# Designing a minibinder for IrrE N-terminal-like domain-containing protein

The target is IrrE N-terminal-like domain-containing protein.

Target sequence: MKKKEIFELAKKLATEYRSDPKRLAKELGIVVKYRSFNNHSGSCIRMNGKQLIVINTRMSTLKQLFVLAHEIAHLLLHPYEATIIRYFSFSESKIEFEANYFAVVFFSESEIEFEEDEEIKQLINNIIL

Starting binder: SDEEIDEIMELIIELMEKHNVRAKELDEKYKLSIEFYKSGDDKPVFNKYFPIDTPLSEIIDYLKKLLKQ

Here is the predicted structure of the unmutated complex.
Amino acid sequence: MKKKEIFELAKKLATEYRSDPKRLAKELGIVVKYRSFNNHSGSCIRMNGKQLIVINTRMSTLKQLFVLAHEIAHLLLHPYEATIIRYFSFSESKIEFEANYFAVVFFSESEIEFEEDEEIKQLINNIIL
Amino acid sequence: SDEEIDEIMELIIELMEKHNVRAKELDEKYKLSIEFYKSGDDKPVFNKYFPIDTPLSEIIDYLKKLLKQ
Repeated sequence: MKKKEIFELAKKLATEYRSDPKRLAKELGIVVKYRSFNNHSGSCIRMNGKQLIVINTRMSTLKQLFVLAHEIAHLLLHPYEATIIRYFSFSESKIEFEANYFAVVFFSESEIEFEEDEEIKQLINNIIL
Repeated sequence: SDEEIDEIMELIIELMEKHNVRAKELDEKYKLSIEFYKSGDDKPVFNKYFPIDTPLSEIIDYLKKLLKQ
């Protein structure tokens, strides 16, 4: 999927669901669960049409929202891969970049400020600027 | 069945809570892939792949056995 197409999709969904990834997940029929892990930010799983996202509760509430949008992007953009992603790794893989790009654009018109998280701030600066 | 899928998902969640693992659905050749990590590693030390034709009960049995370790 091209970067422009990801931008347009993320912006459309942000407008429609007021940049709320929990509302987006609900509309898409994605089950979201919150669990405590040692080493992972979250994961998404698709099996036989069922979709699940698991979010690590050891992150701040704002990070959990960002990771949720990131995992939703995997389910929308990467239908053949459900991956556990280390949160805010600066991975250069195309799949991880696309999910991070979607999440940044999805929150771009919101009043949410990720100021307390240097990894998110750096990611936003690298993608937008 | 739907019940078996729900059980697999719950077992995967429990595995993620206890161990350093990732699960992936791969729909070309593999039904499920589980990646095992050592603490702090970026790459898995071992992968478990279930072919697309694997019975769900076999996956359930594997996950239950793994959780007993």

All structures and binding outcomes here are computed predictions, not measurements.

## I5T and E10R

Relative to the starting design, I5T with E10R gives an equivalent predicted binder. In the binder's first helix, Thr5 keeps isoleucine's contacts with target Met47 and Lys50 and hydrogen-bonds to Asn48, while Arg10 loses glutamate's salt bridge to target Lys33. The binder shifts, and gain and loss may cancel. The starting design remains the template, the best design so far on which each variant is built.

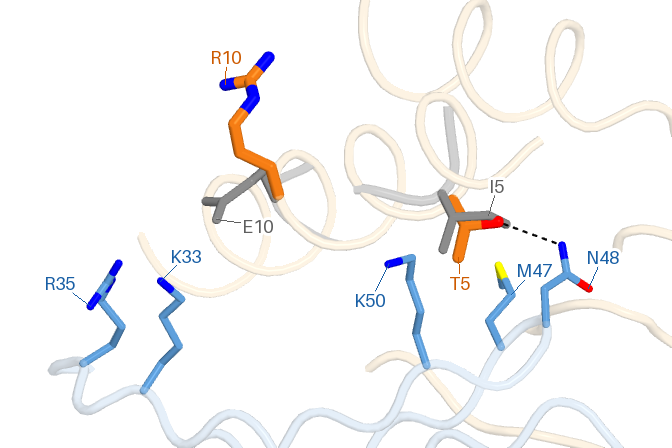
I5T and E10R near target Lys33, Met47, Asn48 and Lys50, with old side chains gray, new ones orange and target residues blue. Each close-up shows one of several predicted models, with close polar atoms joined by dashes; the description keeps to bonds found in a majority of the models.

## D41S

Under D41S, predicted binding is about the same, so the template stays. The binder's loop residue Asp41 has no lasting target contact, and the variant cannot be placed reliably enough to say what serine does.

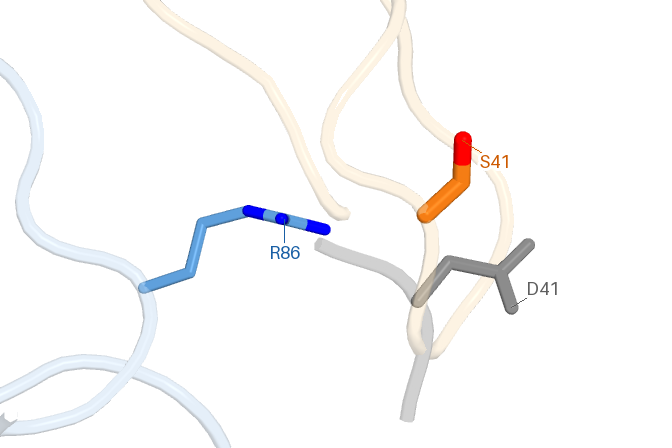
D41S with target Arg86.

## E17Q and K24W

The binder with E17Q and K24W is predicted to bind more avidly than the template. On the helix, Gln17 still touches target Phe37 but gives up glutamate's salt bridge to Arg35. On the first strand, Trp24 only grazes target Thr83, as lysine does. These contacts don't explain the gain, but both replacements carry forward.

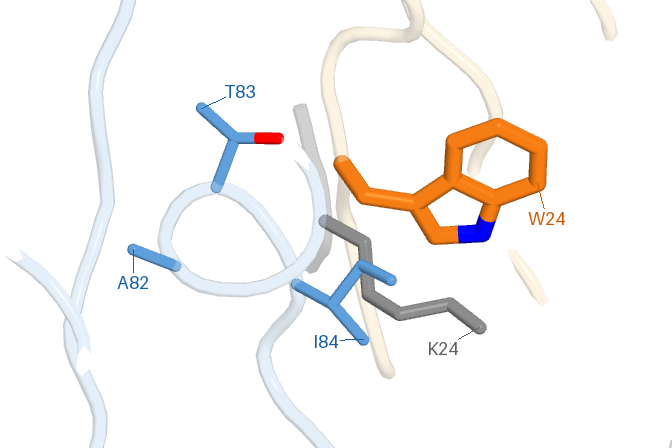
K24W beside target Ala82, Thr83 and Ile84.

## M9W and E25Q

M9W with E25Q makes a better predicted binder than the template. Where the helix's Met9 reaches target Lys50 and Leu52, Trp9 spreads over the target's strands at Lys33, Ser43, Cys44, Ile45, Leu52, Ile53 and Val54. In a binder loop, Gln25 meets target Tyr80, abandoning glutamate's contacts with Met47 and the Asn48 backbone. The broad indole ring plausibly suits the largely nonpolar strand surface, though its effect isn't isolated. Both replacements are kept.

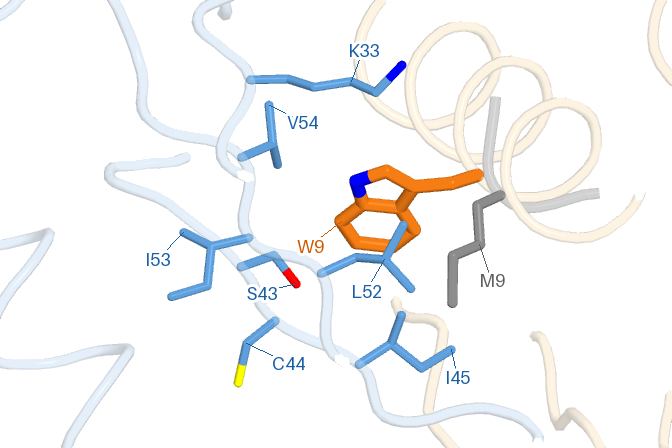
M9W among target Lys33, Ile45, Leu52 and Val54.

## I5G and I8L

Under I5G and I8L, modelled binding is far worse. Binder Leu8 preserves the contact with target Met47, but Gly5 loses isoleucine's hold on Met47 and Lys50. The binder moves, and its Asp6 no longer pairs with target Lys33. Glycine removes packing surface and tends to destabilize helices, making it the likelier cause.

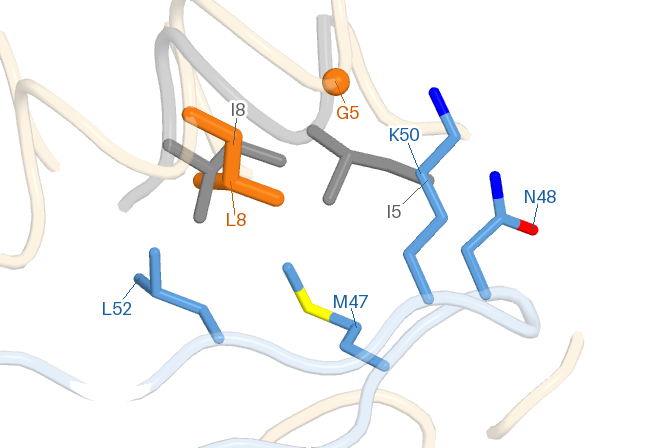
I5G and I8L near target Met47, Asn48, Lys50 and Leu52.

## I13K

The I13K variant is expected to bind far less avidly than the template. The helix's Ile13 rests against target Arg35, Phe37 and Val54. The variant's placement is uncertain, but a positive charge probably fits badly between nonpolar side chains and an arginine.

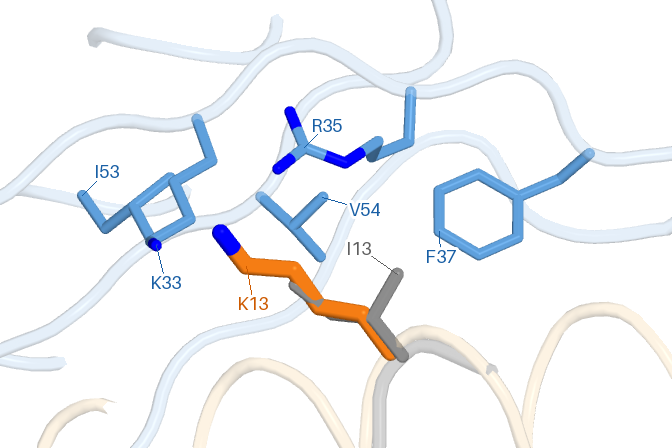
I13K overlaid on the template's pose, near target Arg35, Phe37 and Val54.

## Q17I

Relative to the template, Q17I makes a poorer predicted binder. Binder Gln17 touches target Phe37 and now hydrogen-bonds to the Ser36 backbone. Isoleucine lies against target Arg35 and Phe37 but cannot make that bond, which suggests the polar contact is worth more than extra packing.

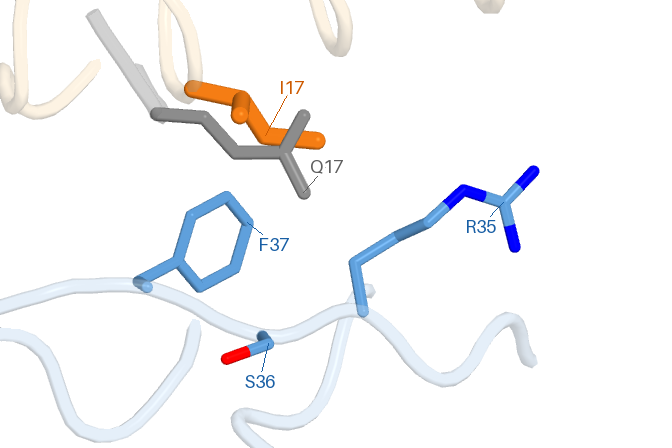
Q17I beside target Arg35, Ser36 and Phe37.

## W9L and L26G

Under W9L and L26G, predicted binding is worse. Of tryptophan's wide footprint, binder Leu9 retains only target Ile45 and Leu52. In the loop, Gly26 loses leucine's contact with target Ile84 and merely brushes Tyr80. The binder repositions, and lost packing at either site could be responsible.

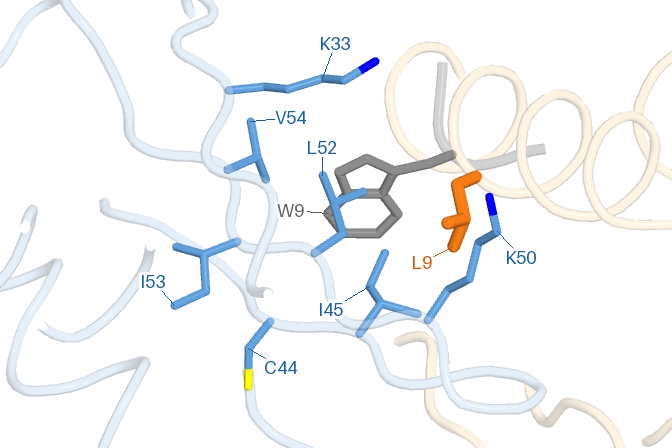
W9L among target Lys33, Ile45, Leu52 and Val54.

## I13S and R22L

With I13S and R22L, the binder is predicted to bind far less avidly than the template. Ser13 hydrogen-bonds to target Arg35 but no longer reaches Phe37 or Val54. On the first strand, Leu22 trades arginine's salt bridge to target Glu92 for a faint contact with His40. Together with I13K, this suggests position 13 needs nonpolar bulk, although R22L may share the blame.

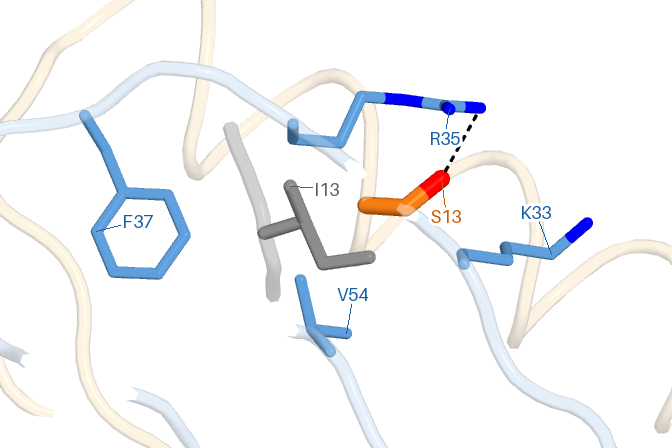
I13S near target Lys33, Arg35, Phe37 and Val54.

## L26Q and L32T

L26Q with L32T yields a poorer binder than the template in the prediction. Binder Gln26 leaves target Ile84 to hydrogen-bond with the Tyr80 backbone, while Thr32, on the binder's second strand, loses leucine's contact with target Met47. The binder settles differently, and its new polar contacts apparently fail to repay the lost nonpolar ones.

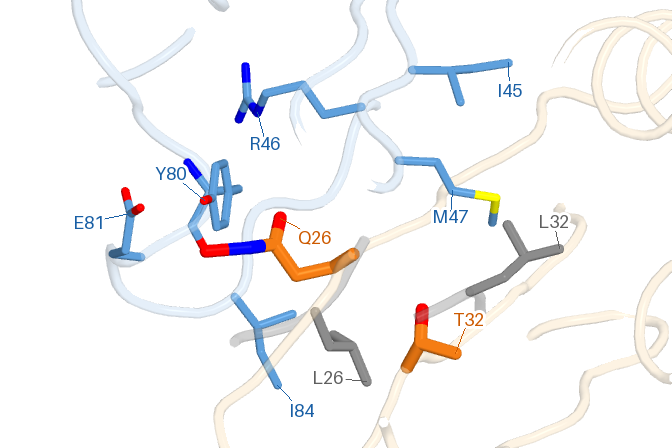
L26Q and L32T with target Arg46, Met47, Tyr80 and Ile84.

## F36V

Under F36V, computed binding is better. Neither side chain at this second-strand position consistently touches the target, so the effect is presumably indirect. A smaller, strand-favoring residue may let the binder repack: its Trp9 gains contact with target Met47, its Ile13 with Lys33, and its Ala23 with Ile45. This variant becomes the template.

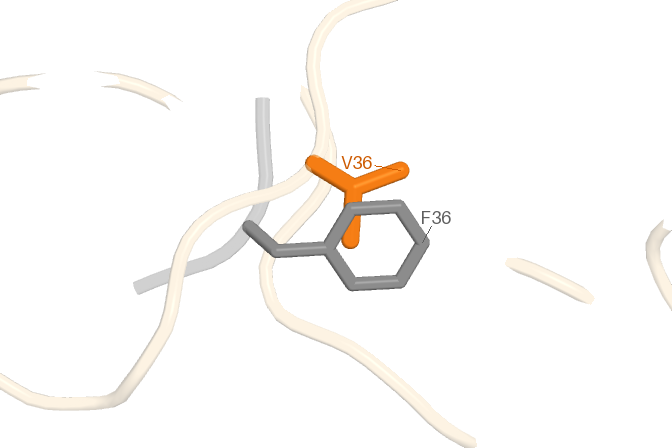
F36V, with no target residue close enough to draw.

## H19F and R22S

The variant with H19F and R22S is expected to bind far less avidly than the template. Binder loop position 19 makes no sustained target contact either way, and Ser22 skims target Ala82 and Ile84 much as arginine now does. Binder Gln25 loses a hydrogen bond to target Arg46, but the contacts hardly explain so large a drop.

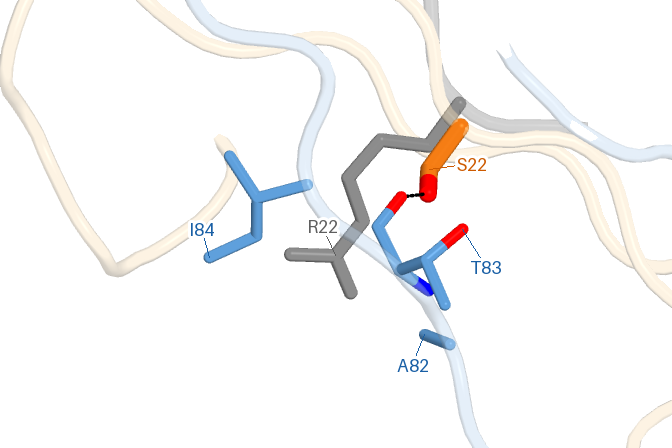
R22S near target Ala82, Thr83 and Ile84.

## A23I and K31R

Relative to the template, A23I with K31R makes a poorer predicted binder. Both sit on binder strands: Ile23 meets target Thr83 instead of Ile45, and Arg31 loosens lysine's contact with target Met47. The binder's Asp6 and Ile13 also lose target Lys33, so the larger side chains may disturb how the helix sits.

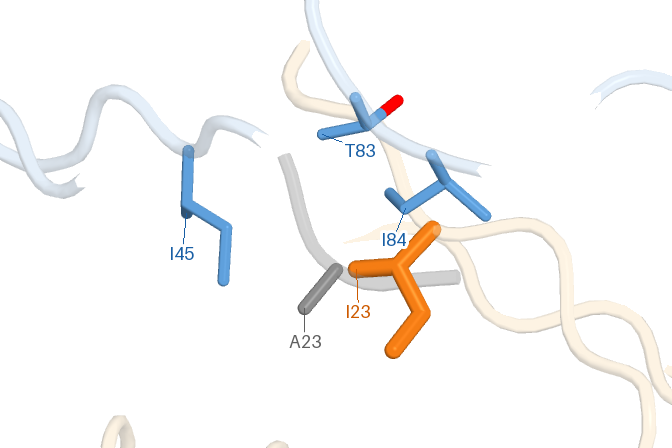
A23I with target Ile45, Thr83 and Ile84.

## W9F and W24K

Under W9F and W24K, predicted binding is far worse. Binder Phe9 keeps target Ile45, Met47, Lys50 and Leu52 but loses Gln51 and Lys33, and the latter also parts from binder Asp6 and Glu10. Binder position 24 touches target Ala82 either way. That points toward the smaller ring at position 9 without clearing W24K.

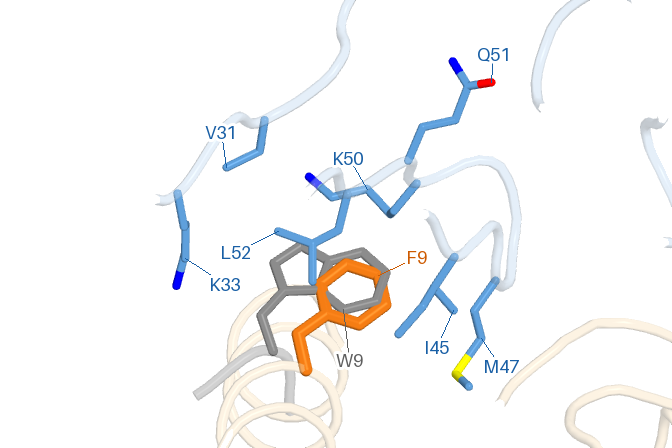
W9F among target Lys33, Ile45, Met47, Gln51 and Leu52.

## I12M and D27G

With I12M and D27G, the binder is modelled to bind far less avidly than the template. The helix's Ile12 leans on target Ile45, a contact that the more flexible methionine doesn't maintain. Binder loop position 27 stays at the fringe of target Tyr80. Binder Asp6 and Glu10 again lose target Lys33, suggesting a less well seated helix.

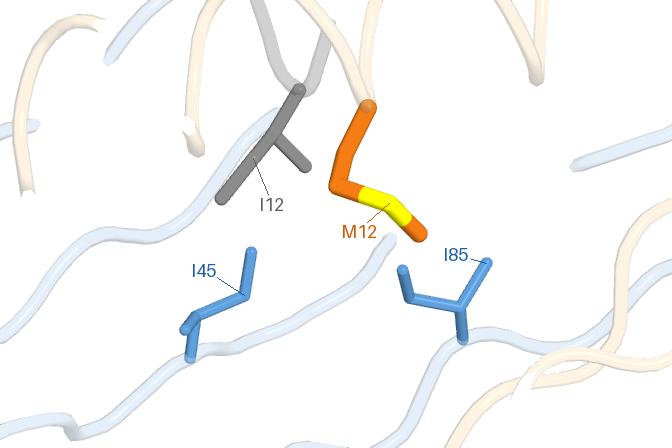
I12M near target Ile45 and Ile85.

## R22W and I52Y

R22W with I52Y makes a far poorer predicted binder than the template. Binder Trp22 gains packing against target His40 and Ile84, but the loop's Tyr52 loses isoleucine's contact with target Asn48. Binder Trp9 also slips off target Lys33 and Ile45, so added bulk at either site may disrupt the main interface.

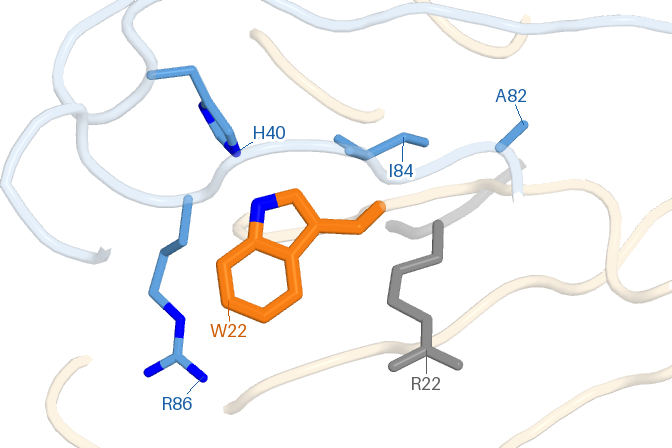
R22W with target His40, Ala82, Ile84 and Arg86.

## L26P and D27G

Under L26P and D27G, predicted binding is better, and both are kept. These loop positions only graze target Tyr80 before and after, yet binder Trp9 moves from target Met47 and Lys50 onto Ser43, Cys44 and Ile53. Proline followed by glycine favors a turn, which may reseat the binder. Gly27 being tolerated here also hints that I12M drives the earlier loss.

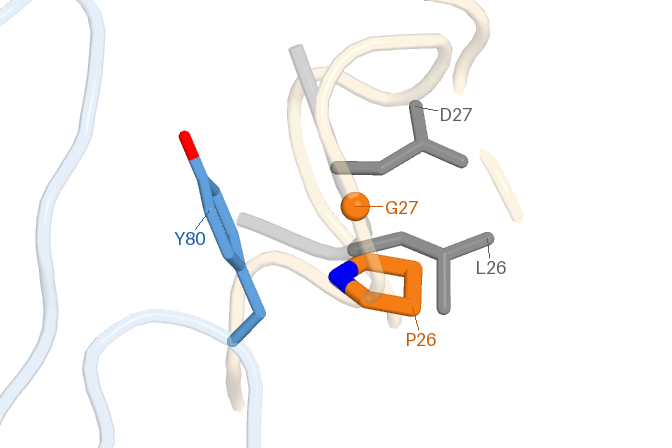
L26P and D27G beside target Tyr80.

## What this target wants from a binder

The best design combines M9W, E17Q, K24W, E25Q, L26P, D27G and F36V. It is predicted to bind far better than the starting design, with a confidently modelled interface.

Final binder: SDEEIDEIWELIIELMQKHNVRAWQPGEKYKLSIEVYKSGDDKPVFNKYFPIDTPLSEIIDYLKKLLKQ

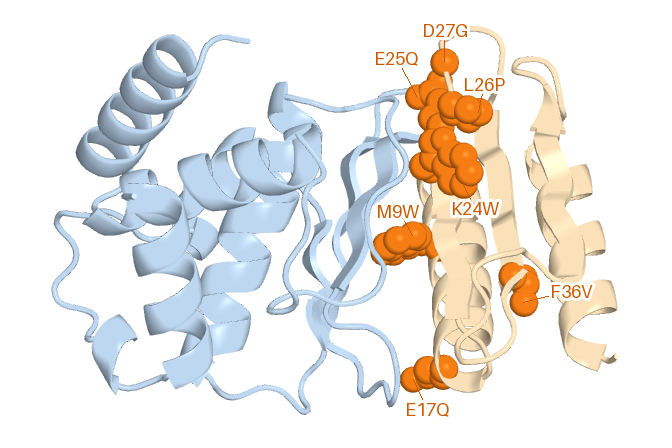
The final complex, with the target pale blue, the binder pale orange and side chains that differ from the start as orange spheres.

The predictions favor a nonpolar helix face laid across the target's strands. Binder Trp9 covers the patch around target Ile45, Leu52 and Val54, and binder Ile13 meets target Arg35, Phe37 and Val54. Isoleucine also appears preferable at binder positions 5 and 12, although the evidence there, as at 9, comes from paired replacements.

Around that face, the models favor polar partners: binder Gln17 for the target's Ser36 backbone, and acidic residues at 2, 6 and 10 for target Lys50, Lys33 and Arg35, though Glu10 may be dispensable. The binder's first strand adds a backbone hydrogen bond from Val21 to target His40, with its Arg22 and Trp24 against target Ala82. Binder Val36 and the Pro26–Gly27 pair seem to help indirectly.

The predictions argue against charged or small polar residues at binder position 13, smaller side chains at 9, glycine at 5 and isoleucine at 17. Arg22 is also safest left alone, since every variant replacing it fares far worse, albeit always alongside another replacement.